The binder covers a surface of a bacterial DUF5615 domain-containing protein made up of a helical face, a neighbouring loop and the strand that runs to the C-terminus. It is a 63-residue minibinder that meets this surface with two helices, the loop between them and its N-terminal tail.

Target sequence: MQIRLLLDEDVHATLAQALCKRGFDAVHIQEIHRKGYSDREQLEFAVTQGRCLLSFNVRDFVILHNEFVARTQEHCGVLVSPQLPIGETLRRVLVVLNTRTAEQLQNQLQFL

Starting binder sequence: QLSVEEMTEKFVGDLAYIAENGKPLARATVIQFVDYIRENFGDTLKRTGLEKKEKENADKLLN

Modelled complex:
């Protein structure tokens, strides 16, 4: 199945729209009024939505992913990226969306 | 936006932070993070003098 994305609040606010214009399913945390929730709460929410989470908070999501693995708690994937300009972020996200399936990202952490 | 030097320095610090906080990462996760840093920021590690520190921090996690 095609990957569906949830963009964490620290990601470029307009990136979701850029992905949607290219035919991908992406939603930014601001669009659904969920700013201010913890990283764990956001990842758990992404799971309820069947969405892979993208964040610029590399350290905290590496730690959180490890906690999910240790507890045998599933997620729909986590993508972490350094704080790149929006154009480079888009390019790297598009590589993932064009080369991976939702099944391949299940329970996986990937660095962009 | 961070410069490549700032990103590199941050990731080296992130390895130290994770080691100091005492929560073990799975070995596979540590290897994945270290490989990412070296593959994408290896030249910057050398240029900025951070290569030895990165190795020290990574070794703490892989004990």
């Amino acid at each position: 199945m095609q990957i569906r994305l949830l963009l964490d609040e620290d990601v470029h606010a307009t990136l979701a729209q850029a992905l949607c214009k290219r035919g991908f399913d992406a939603v930014h945390i601001q669009e659904i009024h969920r700013k201010g929730y913890s990283d764990r709460e956001q990842l758990e929410f992404a799971v309820t939505q069947g969405r892979c989470l993208l964040s610029f908070n590399v350290r905290d999501f590496v730690i959180l992913h490890n906690e999910f693995v240790a507890r045998t708690q599933e997620h729909c994937g986590v993508l972490v990226s350094p704080q790149l300009p929006i154009g480079e972020t888009l390019r790297r996200v598009l590589v993932v969306l064009n080369t991976r399936t939702a099944e391949q990202l299940q329970n996986q952490l990937q660095f962009l | 936006q961070l410069s490549v030097e700032e990103m590199t320095e941050k990731f080296v610090g992130d390895l130290a932070y994770i080691a100091e906080n005492g929560k073990p990462l799975a070995r596979a996760t540590v290897i994945q993070f270290v490989d990412y840093i070296r593959e994408n920021f290896g030249d910057t590690l050398k240029r900025t003098g951070l290569e030895k520190k990165e190795k020290e921090n990574a070794d703490k996690l892989l004990n």

No binding was measured; all structures and outcomes here are computed predictions. Each variant is made from the incumbent, the best design so far, and its edits are carried forward only if it improves on that design.

When L2M is put into the binder's tail, predicted affinity holds, and the starting design remains the incumbent. L2 makes a backbone-to-backbone hydrogen bond with target Q83, whereas methionine rests against Q83 without that bond. The exchange seems to be roughly even.

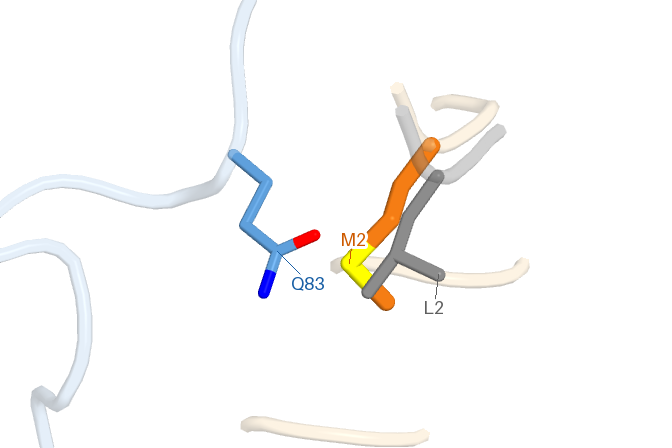
L2M beside target Q83, with the old side chain gray, the new one orange and the target blue. Each close-up shows one of several predicted models, with close polar atoms joined by dashes; the text goes by what most predictions agree on, which may be fewer bonds.

Following D14W and Y17Q in the first helix, the binder is expected to bind far less tightly. Both original residues lie against target R59. Tryptophan reaches target V58 as well as R59, but glutamine only grazes R59. Binder I18 also loses target R59 and I63, and binder F33 loses V58. The bulky indole may unseat its neighbours, though the effects of the two edits cannot be separated.

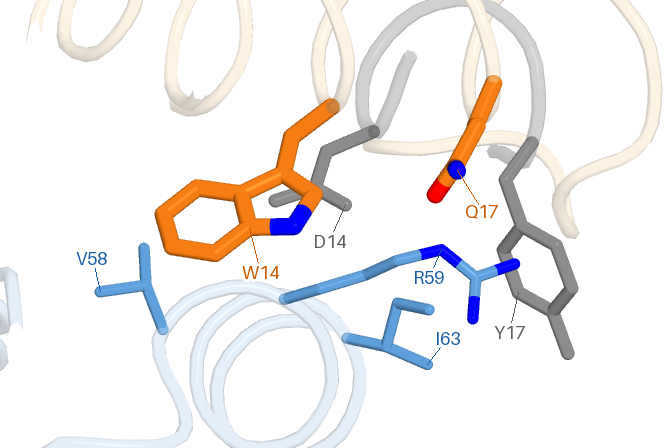
D14W and Y17Q with target V58, R59 and I63.

T29N, in the second helix, appears highly detrimental to predicted binding. Threonine lightly brushes target V62, H65, N66 and L109. Asparagine gains a hydrogen bond to H65, but packing shifts elsewhere: alongside some gains, binder M7 loses target L84 and binder Y36 stops leaning on target L112. A new hydrogen bond need not repay the cost of accommodating a larger polar group.

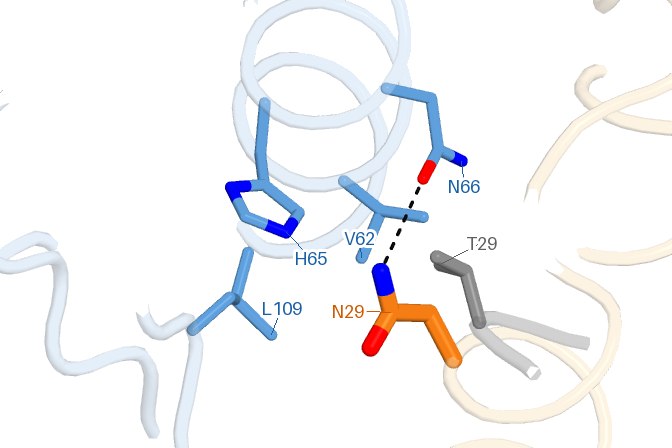
T29N among target V62, H65, N66 and L109.

The modelled interface for I18V is likely as good as the incumbent's. From the first helix, the shorter valine keeps isoleucine's contacts with target R59 and I63 and adds V62. Either branched hydrophobic residue seems to serve, and isoleucine stays.

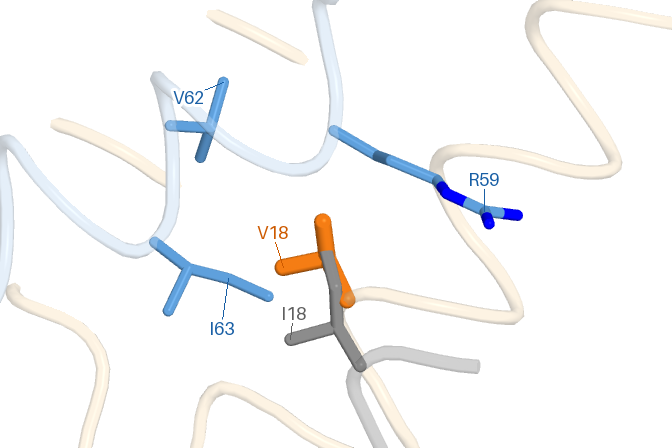
I18V facing target R59, V62 and I63.

Once D14E is made, the predicted interaction is severely undermined. Both acids lie against target R59, so the contacts do not explain the loss. Since the charge is unchanged, the extra methylene may place the carboxylate poorly. Even a conservative edit can be costly.

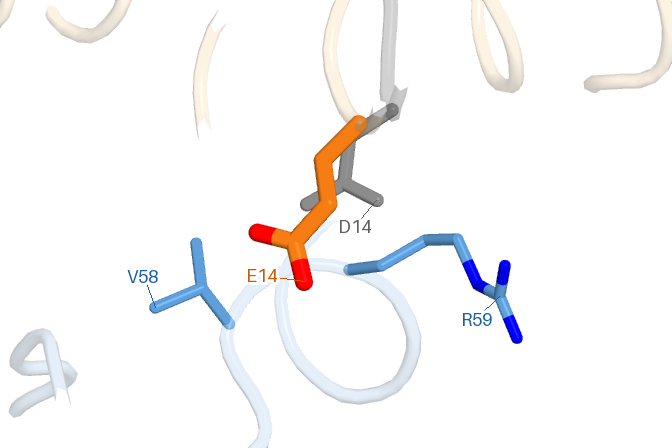
D14E beside target V58 and R59.

When T29L is put into the binder, predicted affinity falls sharply. The variant has no reliable placement on the target, so its contacts cannot be read. With both polar asparagine and nonpolar leucine faring badly, threonine's light touch may reflect a space too small for anything longer.

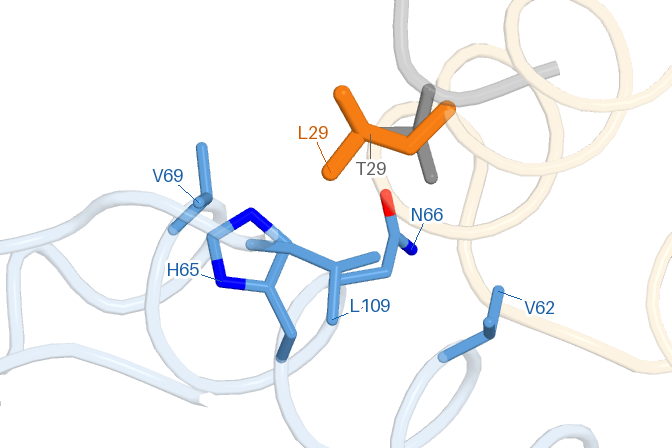
T29L laid onto the incumbent's pose, near target V62, H65, N66, V69 and L109.

Following Q1L and L2T, the binder is expected to bind about as tightly as the incumbent. Q1 touched target P85 and L2 bonded to the backbone of target Q83; neither replacement keeps a lasting contact. Meanwhile binder I18 gains target V62 and binder T29 settles against target H65. Either the tail contributes little here or these gains compensate.

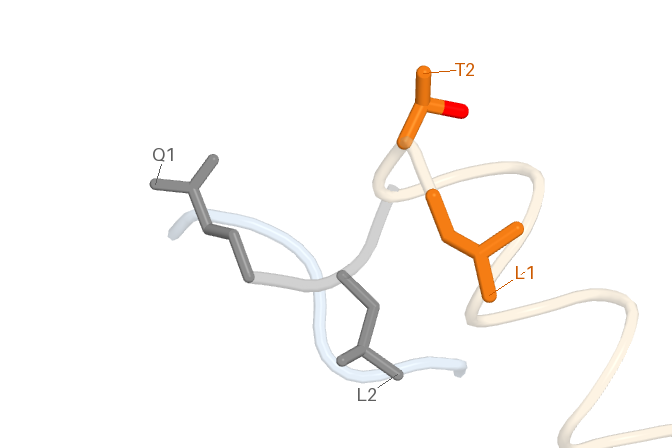
Q1L and L2T, with the old binder laid onto the new pose and no target residue near enough to draw.

Q32Y, in the second helix, appears very damaging to computed binding. Glutamine hydrogen-bonds to the backbone of target L109 and lies against F111 on the same strand, while the tyrosine variant cannot be positioned with confidence. A slender amide suits an exposed strand backbone, and a rigid ring probably cannot reproduce that geometry.

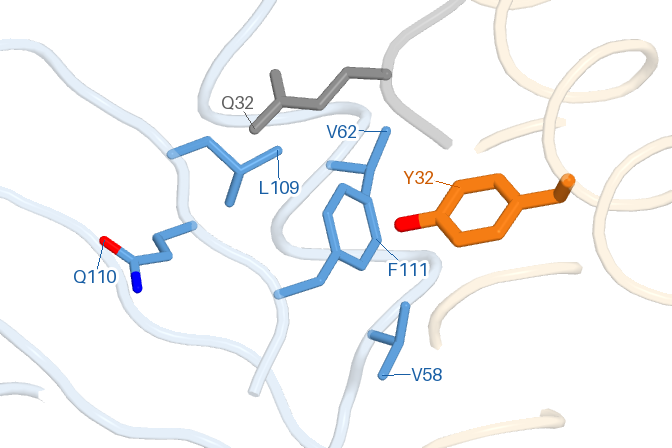
Q32Y laid onto the incumbent's pose, with target V58, V62, L109, Q110 and F111.

The modelled interface for F33L is likely worse than the incumbent's. From the second helix, phenylalanine spans target V58 and F111, linking helix and strand. Leucine keeps only F111, which suggests that this hydrophobic patch needs the reach of the ring.

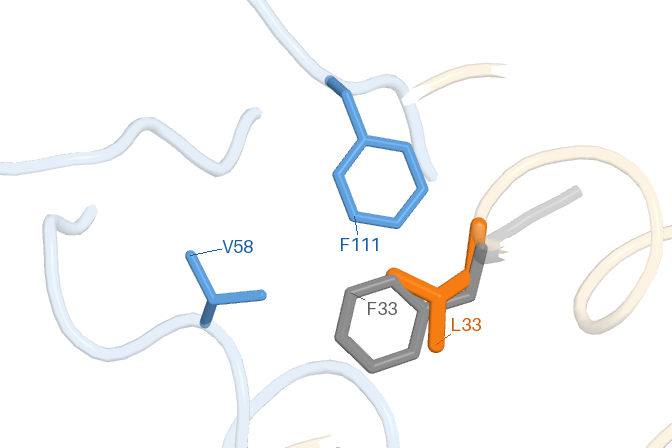
F33L with target V58 and F111.

Once M7I is made in the first helix, the predicted interaction is strengthened, and this variant becomes the incumbent. Methionine touched target P82 and L84; isoleucine touches only P82. Elsewhere, binder I18 gains target V62 and binder T29 gains target H65, while the backbone of binder P24 loses its hydrogen bond to target N66. The less flexible side chain may seat the helix better, although these mixed changes offer no clear cause.

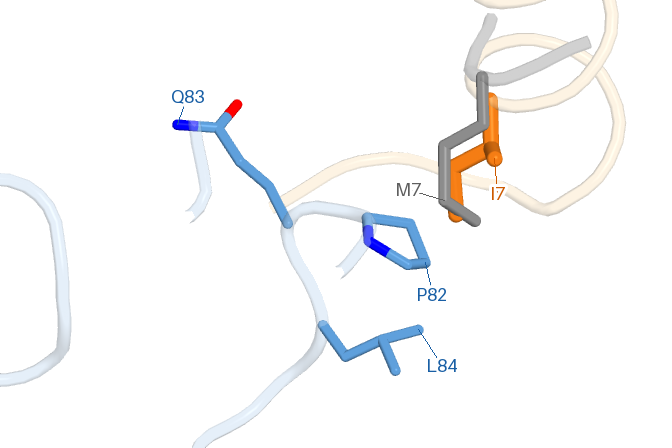
M7I beside target P82, Q83 and L84.

When L2M is put into this new incumbent, predicted affinity rises, and the edit is carried forward with M7I. Leucine and methionine both touch target Q83 and bond to its backbone, so the contacts leave the gain unexplained. The same edit was neutral in the starting design, which suggests that its value depends on the residue at binder position 7.

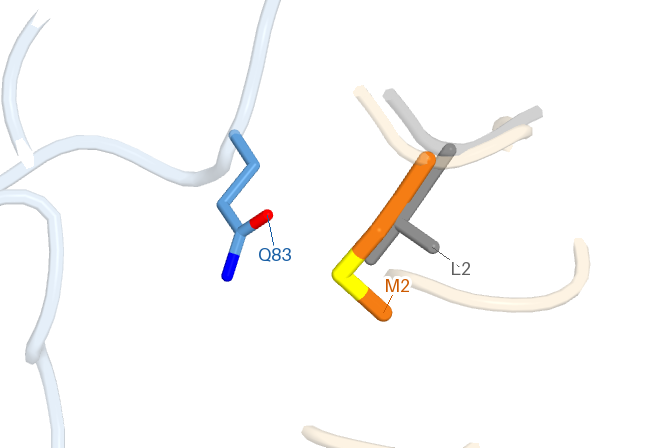
L2M in the binder carrying M7I, beside target Q83.

Following L25P in the loop between the helices, the binder is expected to bind much less tightly. Both residues contact target N66, so the cause may lie in the main chain. Proline restricts backbone angles and removes an amide hydrogen, which could distort a loop that grips N66 through its backbone.

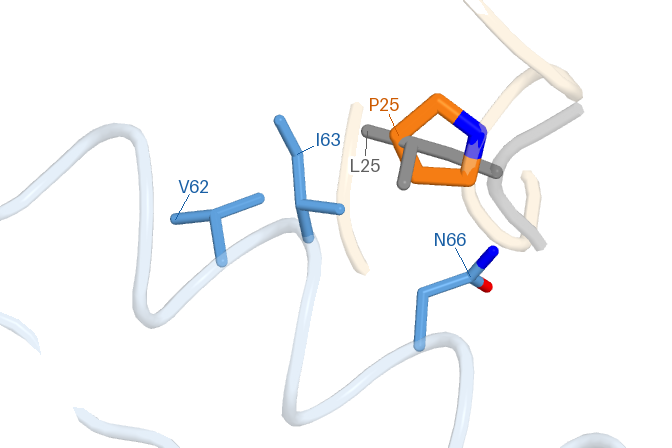
L25P near target V62, I63 and N66.

Together, F11L and K23I appear beneficial to predicted binding, and both enter the incumbent. In the first helix, leucine keeps phenylalanine's contacts with target V58 and P82. In the loop, lysine sat near the like charge of target R71, whereas isoleucine nestles against target I63. Binder D14 also gains a hydrogen bond to the backbone of target R59, binder N40 gains one to target R92, and binder Y36 reaches P82. Trading repulsion for hydrophobic contact is a plausible benefit, but neither edit is tested alone.

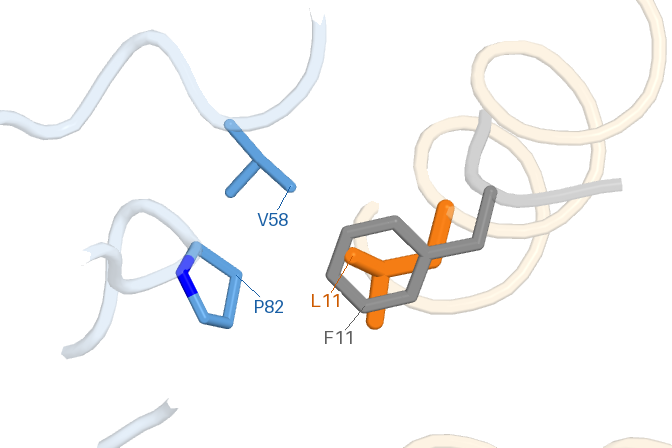
F11L with target V58 and P82.

The modelled interface for Q32M with F41D, both in the second helix, is likely far worse than the incumbent's. No dependable bound arrangement emerges. Methionine cannot make glutamine's hydrogen bond to target L109, and aspartate puts a charge where phenylalanine covered target P82. Either change could be responsible.

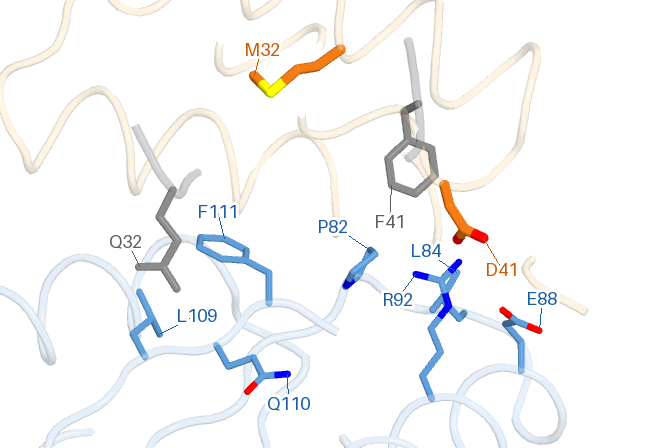
Q32M and F41D laid onto the incumbent's pose, with target residues including P82, R92, L109 and F111.

Once Q1M is made, the predicted interaction is preserved, and the incumbent stands. Both side chains rest on target P85, so the glutamine amide seems unimportant at the tip of the tail.

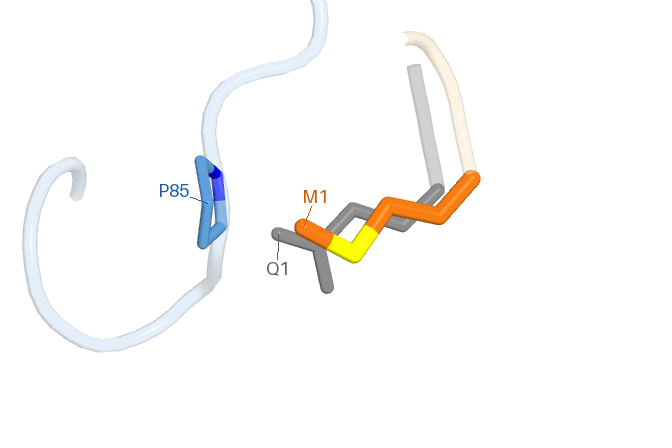
Q1M beside target P85.

When A26Y is put into the binder's loop, predicted affinity holds, so alanine stays. The backbone hydrogen bond to target N66 survives, and the ring adds contact with target N66, V69 and A70. Covering this extra surface brings no evident gain, perhaps because the position works mainly through its backbone.

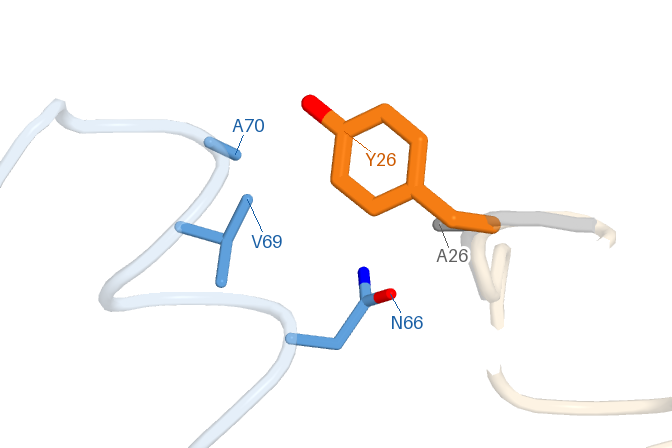
A26Y with target N66, V69 and A70.

Following D14P and N40D, the binder is expected to bind far less tightly. Proline still touches target R59 but loses aspartate's hydrogen bond to its backbone, and proline tends to disrupt helices. In the second helix, N40D turns a hydrogen bond with target R92 into a salt bridge. Damage from proline may outweigh that pairing, although this variant cannot apportion the loss.

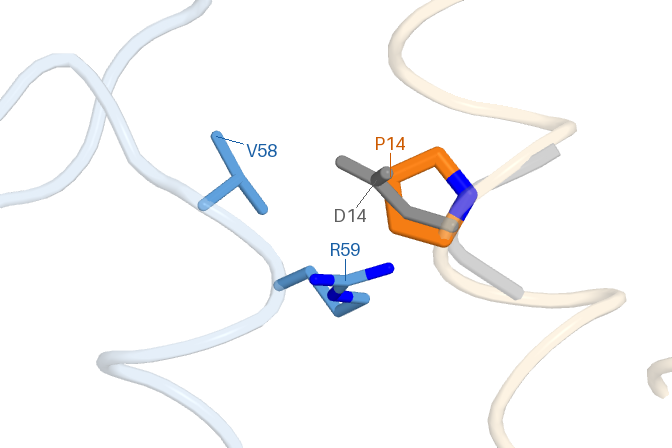
D14P beside target V58 and R59.

The best design overall carries L2M, M7I, F11L and K23I, and is predicted to bind far better than the start, with a confidently modelled interface.

Final binder sequence: QMSVEEITEKLVGDLAYIAENGIPLARATVIQFVDYIRENFGDTLKRTGLEKKEKENADKLLN

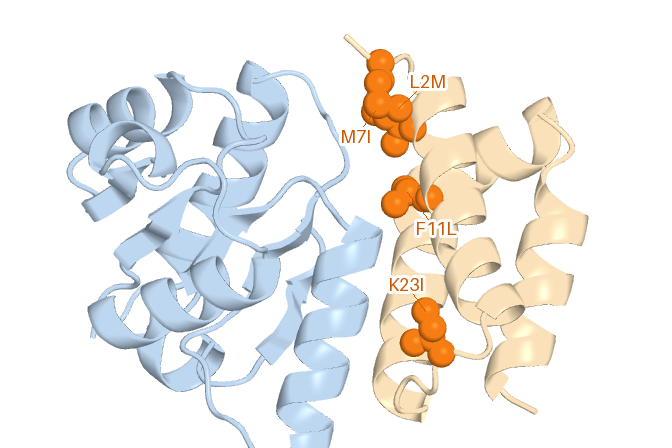
The final complex, with the target pale blue, the binder pale orange and the side chains that differ from the start as orange spheres.

Against this target, the predictions favor hydrophobic side chains of well-matched size around a few precisely placed polar groups. On the binder's first helix, that means I7 and L11 over target P82, with L11 also on target V58, and isoleucine or valine at position 18 against target I63. Binder D14 and Y17 lie along target R59, where the short aspartate is much preferred to glutamate. The favored loop sets I23 against target I63 and offers its backbone to target N66. On the second helix, the predictions favor a small T29, the Q32 amide at the backbone of target L109, and aromatic F33 across target V58 and F111. The best design also retains Y36 on target F111 and L112, N40 at target R92 and F41 on target P82.

Binder positions 1 and 26 look tolerant, and methionine at position 2 helps once I7 is present. The predictions argue against longer side chains at 14 and 29, replacing the amide at 32, shrinking 33 to leucine, and proline at 25 or probably 14. An added contact, hydrogen bond or salt bridge is not by itself a sign of better predicted binding.